The target is the small subunit of acetolactate synthase from Chryseobacterium, or possibly one domain of it. The site is mostly helical and rich in arginine and lysine, with some isoleucine and glutamine. The binder is an antibody Fv. All the structures and binding effects here come from computational prediction, not from laboratory measurement.

Target: MTGKKEFTVTVYMQNRTGVLNRVSIIFSRRRVNIESLNVTSSEMPGIKKVVFVLSEAEEAMRKIIRQIEKQIDVLQVYHHINSPVSAIVSNN

Starting binder: VH: EVQLLESGGGLVQPGGSLRLSCAASGFTFSDVTLSWVRQAPGKGLEWVSAIDLKIGIIYYADSVKGRFTISRDNSKNTLYLQMNSLRAEDTAVYYCARDDSKSSDSLDLWGRGTLVTVSS VL: QSVLTQPPSVSAAPGQKVTISCSGSSSLIGAGYMSWYQQLPGTAPKLLIYDDDDRPSGIPDRFSGSKSGTSATLGITGLQTGDEADYYCGTFDNSHLAFVFGGGTKLTVL

H: and L: mark the heavy and light chains, and unprefixed residues belong to the target. Numbering is sequential along each chain.

At the start, H:Asp52 forms a salt bridge with Arg31 and H:Asp99 with Arg29, while CDR-L2 aspartates pair with Arg30, Lys63 and Arg66. L:Tyr33 lies against Arg30, Lys63, Arg66 and Gln67, and CDR-L3 reaches Ile25 and Ile26.

H:Ser101 to Glu with H:Asp105 to His may make the binder less potent than the starting design, by prediction. In CDR-H3, the serine rests on Arg31 and the aspartate grazes Arg29 and Gln67. The variant cannot be placed reliably, so its contacts offer no explanation.

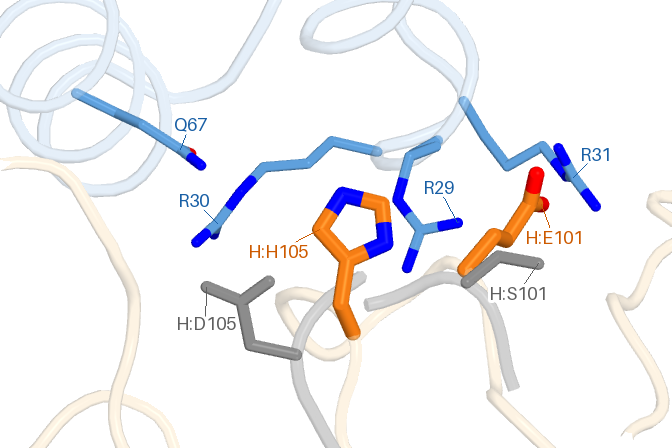
H:Ser101 to Glu and H:Asp105 to His, laid onto the earlier pose near Arg29, Arg30, Arg31 and Gln67, with old side chains gray, new ones orange and target residues blue. In every panel, a dashed line is a polar contact in that particular model; only those that persist from model to model count as bonds in the text.

If H:Asp31 to Tyr, H:Tyr59 to Phe, L:Tyr33 to Phe and L:Phe92 to Tyr go in together, the target is predicted to find a much looser partner. No dependable pose emerges. Phenylalanine lacks the hydroxyl with which L:Tyr33 presumably bonds to the Lys63 backbone, but any of the substitutions could be responsible.

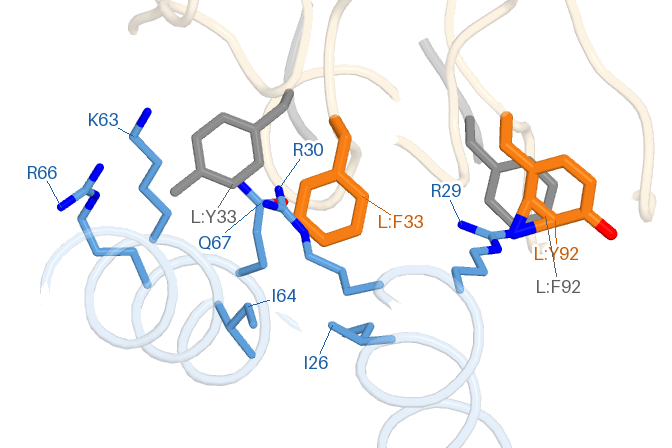
L:Tyr33 to Phe and L:Phe92 to Tyr, with Arg29, Arg30, Lys63 and Gln67.

For H:Ser104 to Thr with L:Asp51 to Met, the predicted outcome is a large loss of affinity. The serine has no steady contact, whereas the aspartate bridges Arg30 and Lys63. Removing that charge is the likelier cause, though the variant's pose is too uncertain to check.

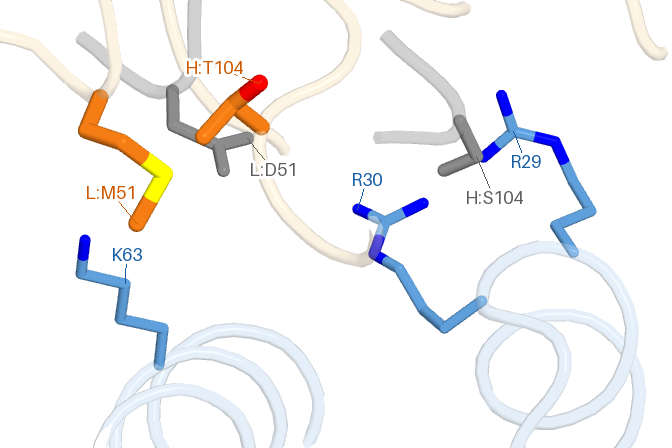
H:Ser104 to Thr and L:Asp51 to Met, with Arg29, Arg30 and Lys63.

L:Asn94 to Tyr versus the starting design: the predicted advantage goes to the variant, which becomes the best design so far. This CDR-L3 asparagine touches Ile26 and hydrogen-bonds to Gln71 and the Arg22 backbone. Tyrosine instead covers Ile25, Ile26, Arg29 and Gln67 and bonds to Arg29, while H:Asp105 gains a bond to Gln67. A ring with a polar tip plausibly suits greasy isoleucines bordered by arginine.

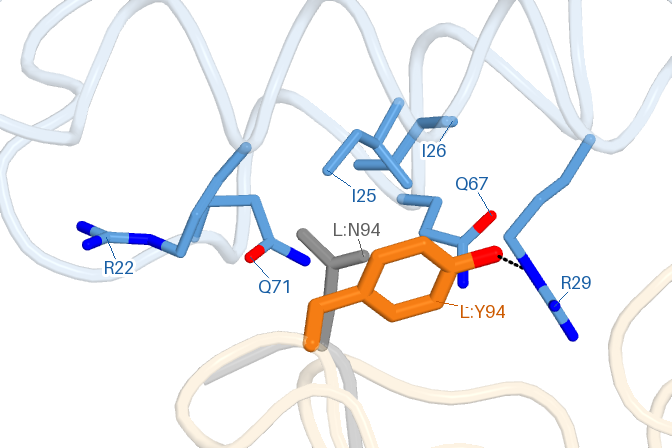
L:Asn94 to Tyr, with Ile25, Ile26, Arg29 and Gln71.

Compared with the best design so far, the binder carrying L:Tyr94 to His shows a steep drop in computed affinity. The smaller, more polar ring keeps only the Ile26 contact, apparently unable to span the patch.

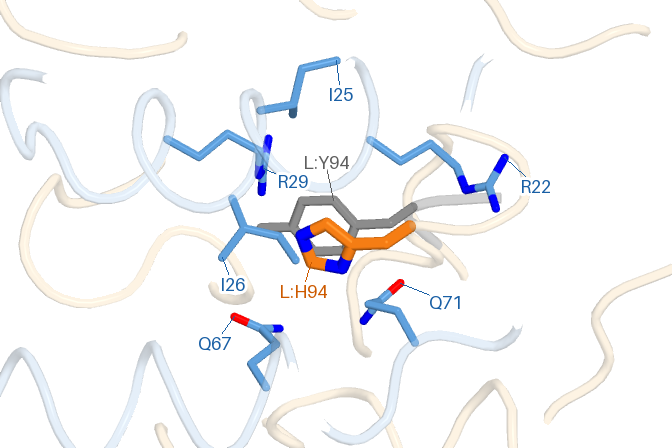
L:Tyr94 to His, with Ile25, Ile26, Arg29 and Gln67.

The takeaway for H:Ser104 to Pro is that modelled binding improves, so it is kept. By now the serine packs against Arg29 and bonds to it through the backbone. Proline preserves both and adds packing on Arg30, although L:Asp51 loses its bridge to that arginine. The ring may also stiffen CDR-H3 in a useful shape.

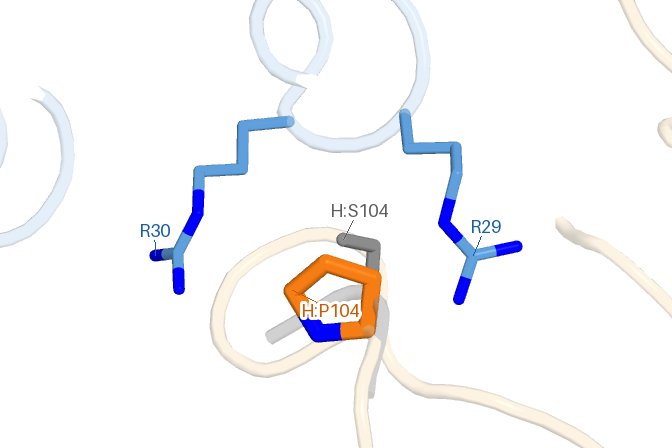
H:Ser104 to Pro, with Arg29 and Arg30.

Combining H:Val32 to Gln, H:Ser101 to Gln, L:Gly30 to Asp and L:Ala31 to Asn is expected to leave the binder less potent. H:Gln101 only brushes Arg31, where serine packed, and H:Gln32 is as peripheral as the valine. Yet L:Asp30 meets Lys70 and L:Asn31 adds a backbone bond to Gln71, so the contacts give no clear reason.

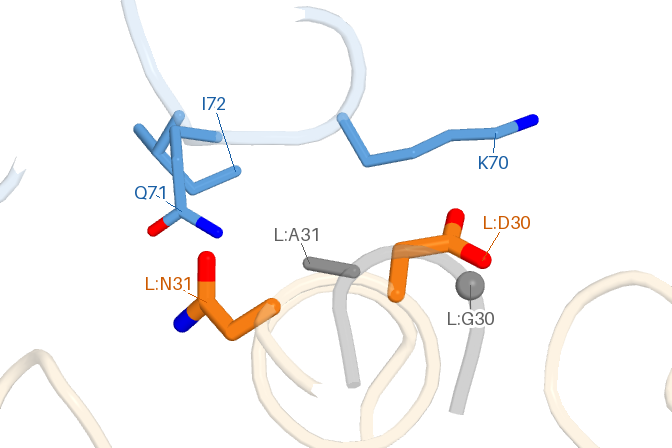
L:Gly30 to Asp and L:Ala31 to Asn, with Lys70, Gln71 and Ile72.

Put in L:Gly30 to Arg and L:Tyr33 to Asp, and the target should find the binder far looser, according to the prediction. The arginine, like the glycine, hardly reaches Lys70. The aspartate forms salt bridges with Arg30 and Lys70, but tyrosine's packing on Lys63, Arg66 and Gln67 goes, along with its hydrogen bonds and the bridge from L:Asp54 to Lys63. Charge pairing seems a poor replacement for that ring.

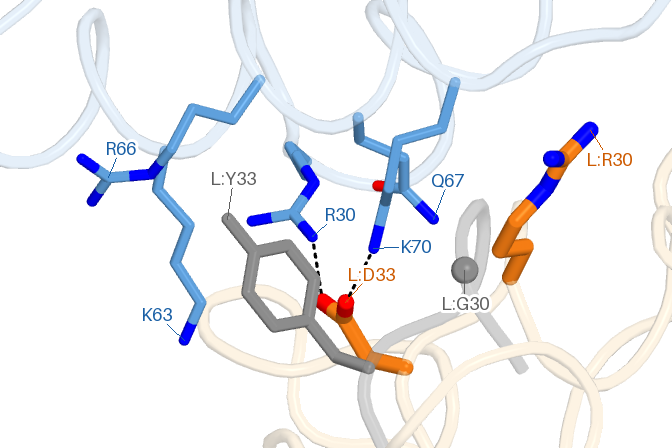
L:Gly30 to Arg and L:Tyr33 to Asp, with Arg30, Lys63, Arg66, Gln67 and Lys70.

With L:Tyr94 to Ser and L:Ser95 to Ala, the forecast is a major loss of affinity. Position 95 is marginal either way, but L:Ser94 offers just a bond to Gln71, probably leaving the isoleucines poorly covered. The heavy chain also loses contacts with Arg29, Arg30 and Arg31.

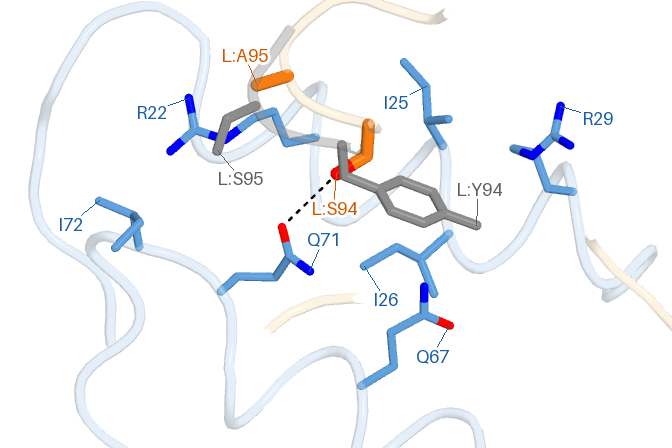
L:Tyr94 to Ser and L:Ser95 to Ala, with Arg22, Ile25, Ile26 and Gln71.

Set H:Asp31 to Pro, H:Tyr59 to Phe, H:Pro104 to Asp and L:Tyr94 to Leu against the best design so far, and the prediction strongly favors the existing design. The substitutions replace residues contacting Arg29, Arg30, Arg31 and the isoleucines all at once. Without a trustworthy pose, their effects cannot be separated.

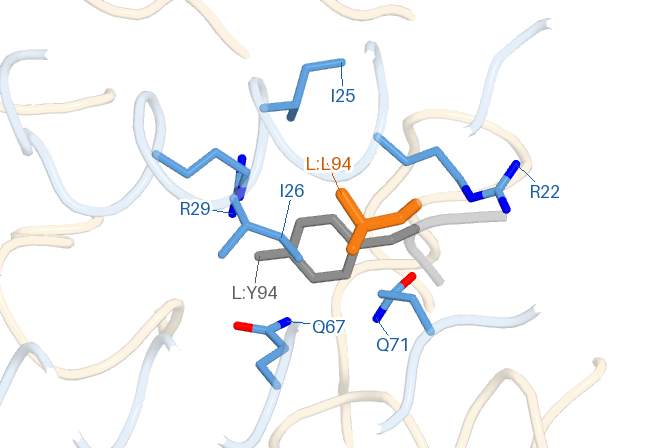
L:Tyr94 to Leu, with Ile25, Ile26 and Arg29.

Relative to the best design so far, L:Tyr33 to Trp shows lower predicted affinity. Tryptophan still lies on Lys63, Arg66 and Gln67, but trades hydrogen bonds to Arg66 and the Lys63 backbone for one to Gln67. Aromatic packing alone seems insufficient here.

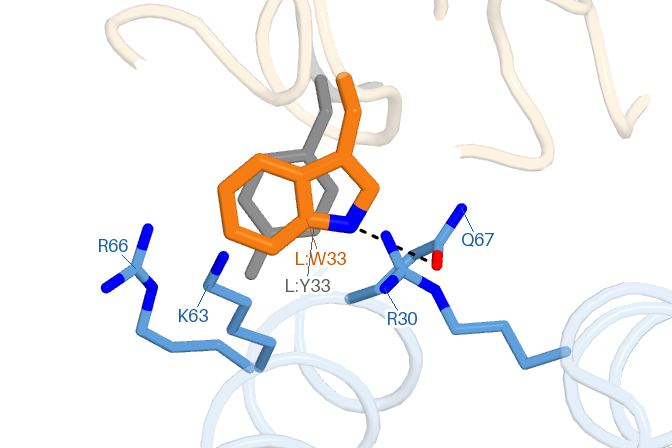
L:Tyr33 to Trp, with Lys63, Arg66 and Gln67.

For L:Phe92 to Leu with L:Tyr94 to Phe, the upshot is that computed binding deteriorates sharply. Leucine keeps the contact at Arg29. L:Phe94 sits on Ile26, Gln67 and Gln71, away from Ile25 and Arg29, and H:Pro104 also lets go of Arg29. The tyrosine hydroxyl may help position the ring, though this pair does not isolate it.

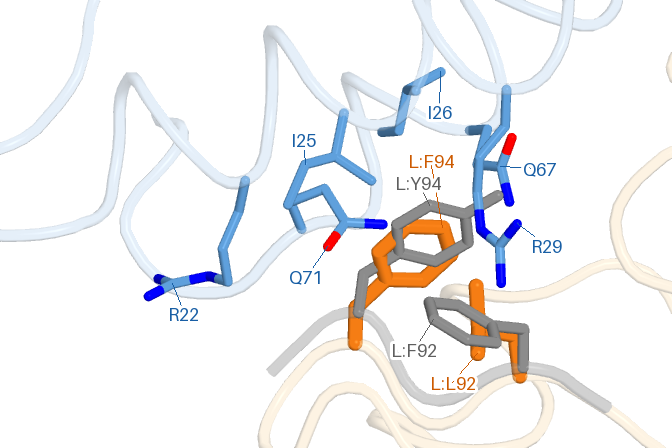
L:Phe92 to Leu and L:Tyr94 to Phe, with Ile25, Ile26, Arg29 and Gln71.

Together, H:Lys54 to Arg, H:Ser101 to Pro, L:Ser95 to Ile and L:Ala98 to Gln are predicted to make the binder more potent, and all are carried forward. The proline extends packing from Arg31 to Arg30, and the isoleucine settles on Arg22, which serine only grazed. H:Arg54 stays against Arg31 despite their like charges, position 98 still has no steady contact, and L:Ala31 leaves Lys70. Added nonpolar contact with arginines may be the benefit, but no single substitution can take the credit.

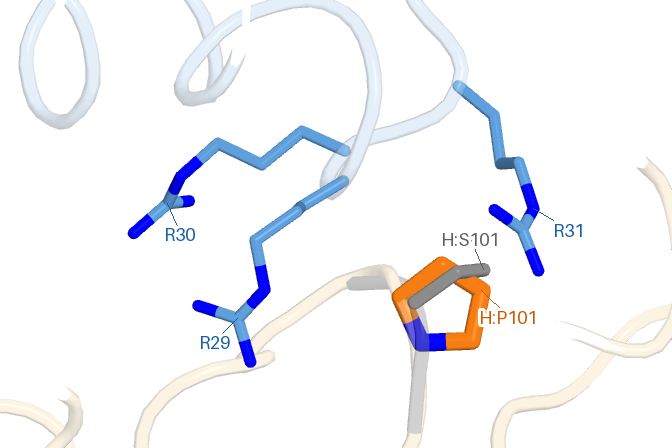
H:Ser101 to Pro, with Arg29, Arg30 and Arg31.

If L:Gly32 to Asn and L:Met34 to Val are added, the target is expected to gain a tighter partner, and both stay. Glycine scarcely meets Gln67, while asparagine bonds to Gln67 and Gln71, as amides readily do with one another. Position 34 has no steady contact before or after, though it could act indirectly. Elsewhere, H:Arg54 bonds to the Ser28 backbone, L:Asp51 regains Arg30 and L:Ala31 returns to Lys70, while CDR-H3 gives up some contacts.

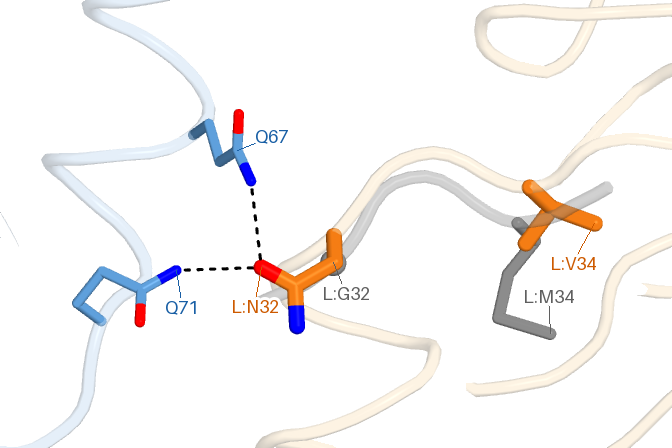
L:Gly32 to Asn and L:Met34 to Val, with Gln67 and Gln71.

The predicted result of L:Asn32 to Arg is a severe loss of affinity. The complex has no credible pose, but a long cation probably fits badly where a compact amide links two glutamines on a positive surface.

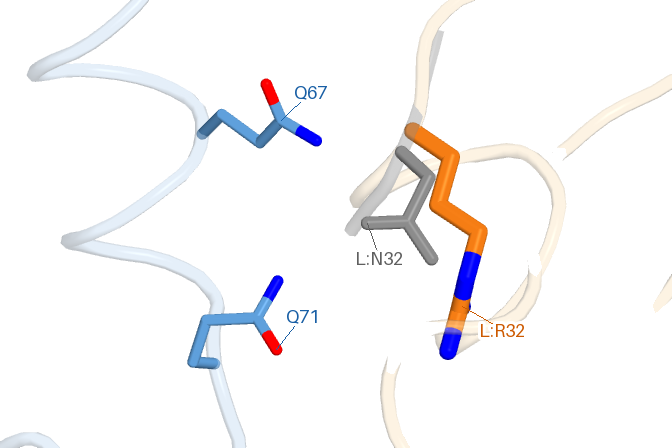
L:Asn32 to Arg, with Gln67 and Gln71.

L:Tyr94 to Trp versus the best design so far: the modelled advantage lies heavily with tyrosine. Tryptophan retains Ile25, Ile26 and Arg29 but not Arg22, which tyrosine now touches. Its bulk may displace its neighbors: L:Asn32 loses Gln67, L:Ile95 moves from Arg22 to Ile72, and L:Leu97 leaves Ile25.

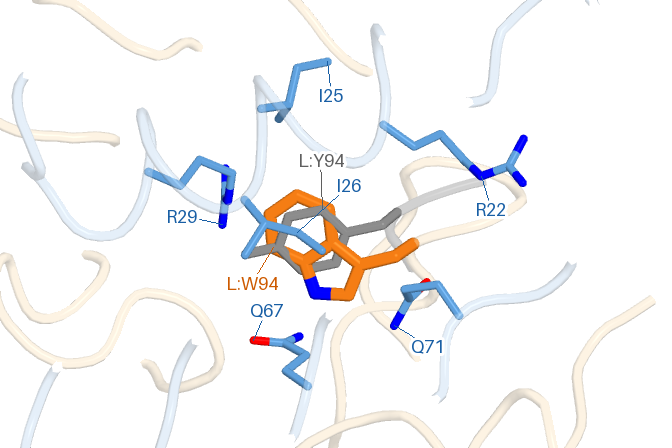
L:Tyr94 to Trp, with Arg22, Ile25, Ile26 and Arg29.

The best design overall carries H:Arg54, H:Pro101, H:Pro104, L:Asn32, L:Val34, L:Tyr94, L:Ile95 and L:Gln98. It is predicted to bind far better than the start, with a confidently modelled interface.

Final binder: VH: EVQLLESGGGLVQPGGSLRLSCAASGFTFSDVTLSWVRQAPGKGLEWVSAIDLRIGIIYYADSVKGRFTISRDNSKNTLYLQMNSLRAEDTAVYYCARDDPKSPDSLDLWGRGTLVTVSS VL: QSVLTQPPSVSAAPGQKVTISCSGSSSLIGANYVSWYQQLPGTAPKLLIYDDDDRPSGIPDRFSGSKSGTSATLGITGLQTGDEADYYCGTFDYIHLQFVFGGGTKLTVL

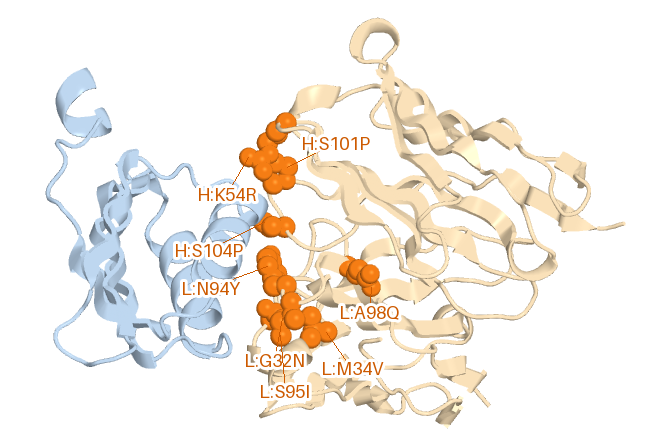
The whole final complex, with the target pale blue, the binder pale orange and side chains that differ from the start as orange spheres.

For this target, the predictions favor two tyrosines: L:Tyr94 over Arg22, Ile25, Ile26 and Arg29, and L:Tyr33 along Arg30, Lys63 and Gln67. Around them, they favor acids that meet the positive charges, with H:Asp99 and H:Asp105 at Arg29, L:Asp51 at Arg30 and Lys63, and L:Asp54 at Lys63. A small amide at L:32 suits the two glutamines, and proline at H:104 suits Arg30. H:Pro101 and L:Ile95 also pack on arginines, though their support comes only from a combined variant. The things to avoid are replacing either tyrosine, even with another aromatic, putting arginine at L:32 and, less certainly, removing the charge at L:51 or assuming that any extra acid will help.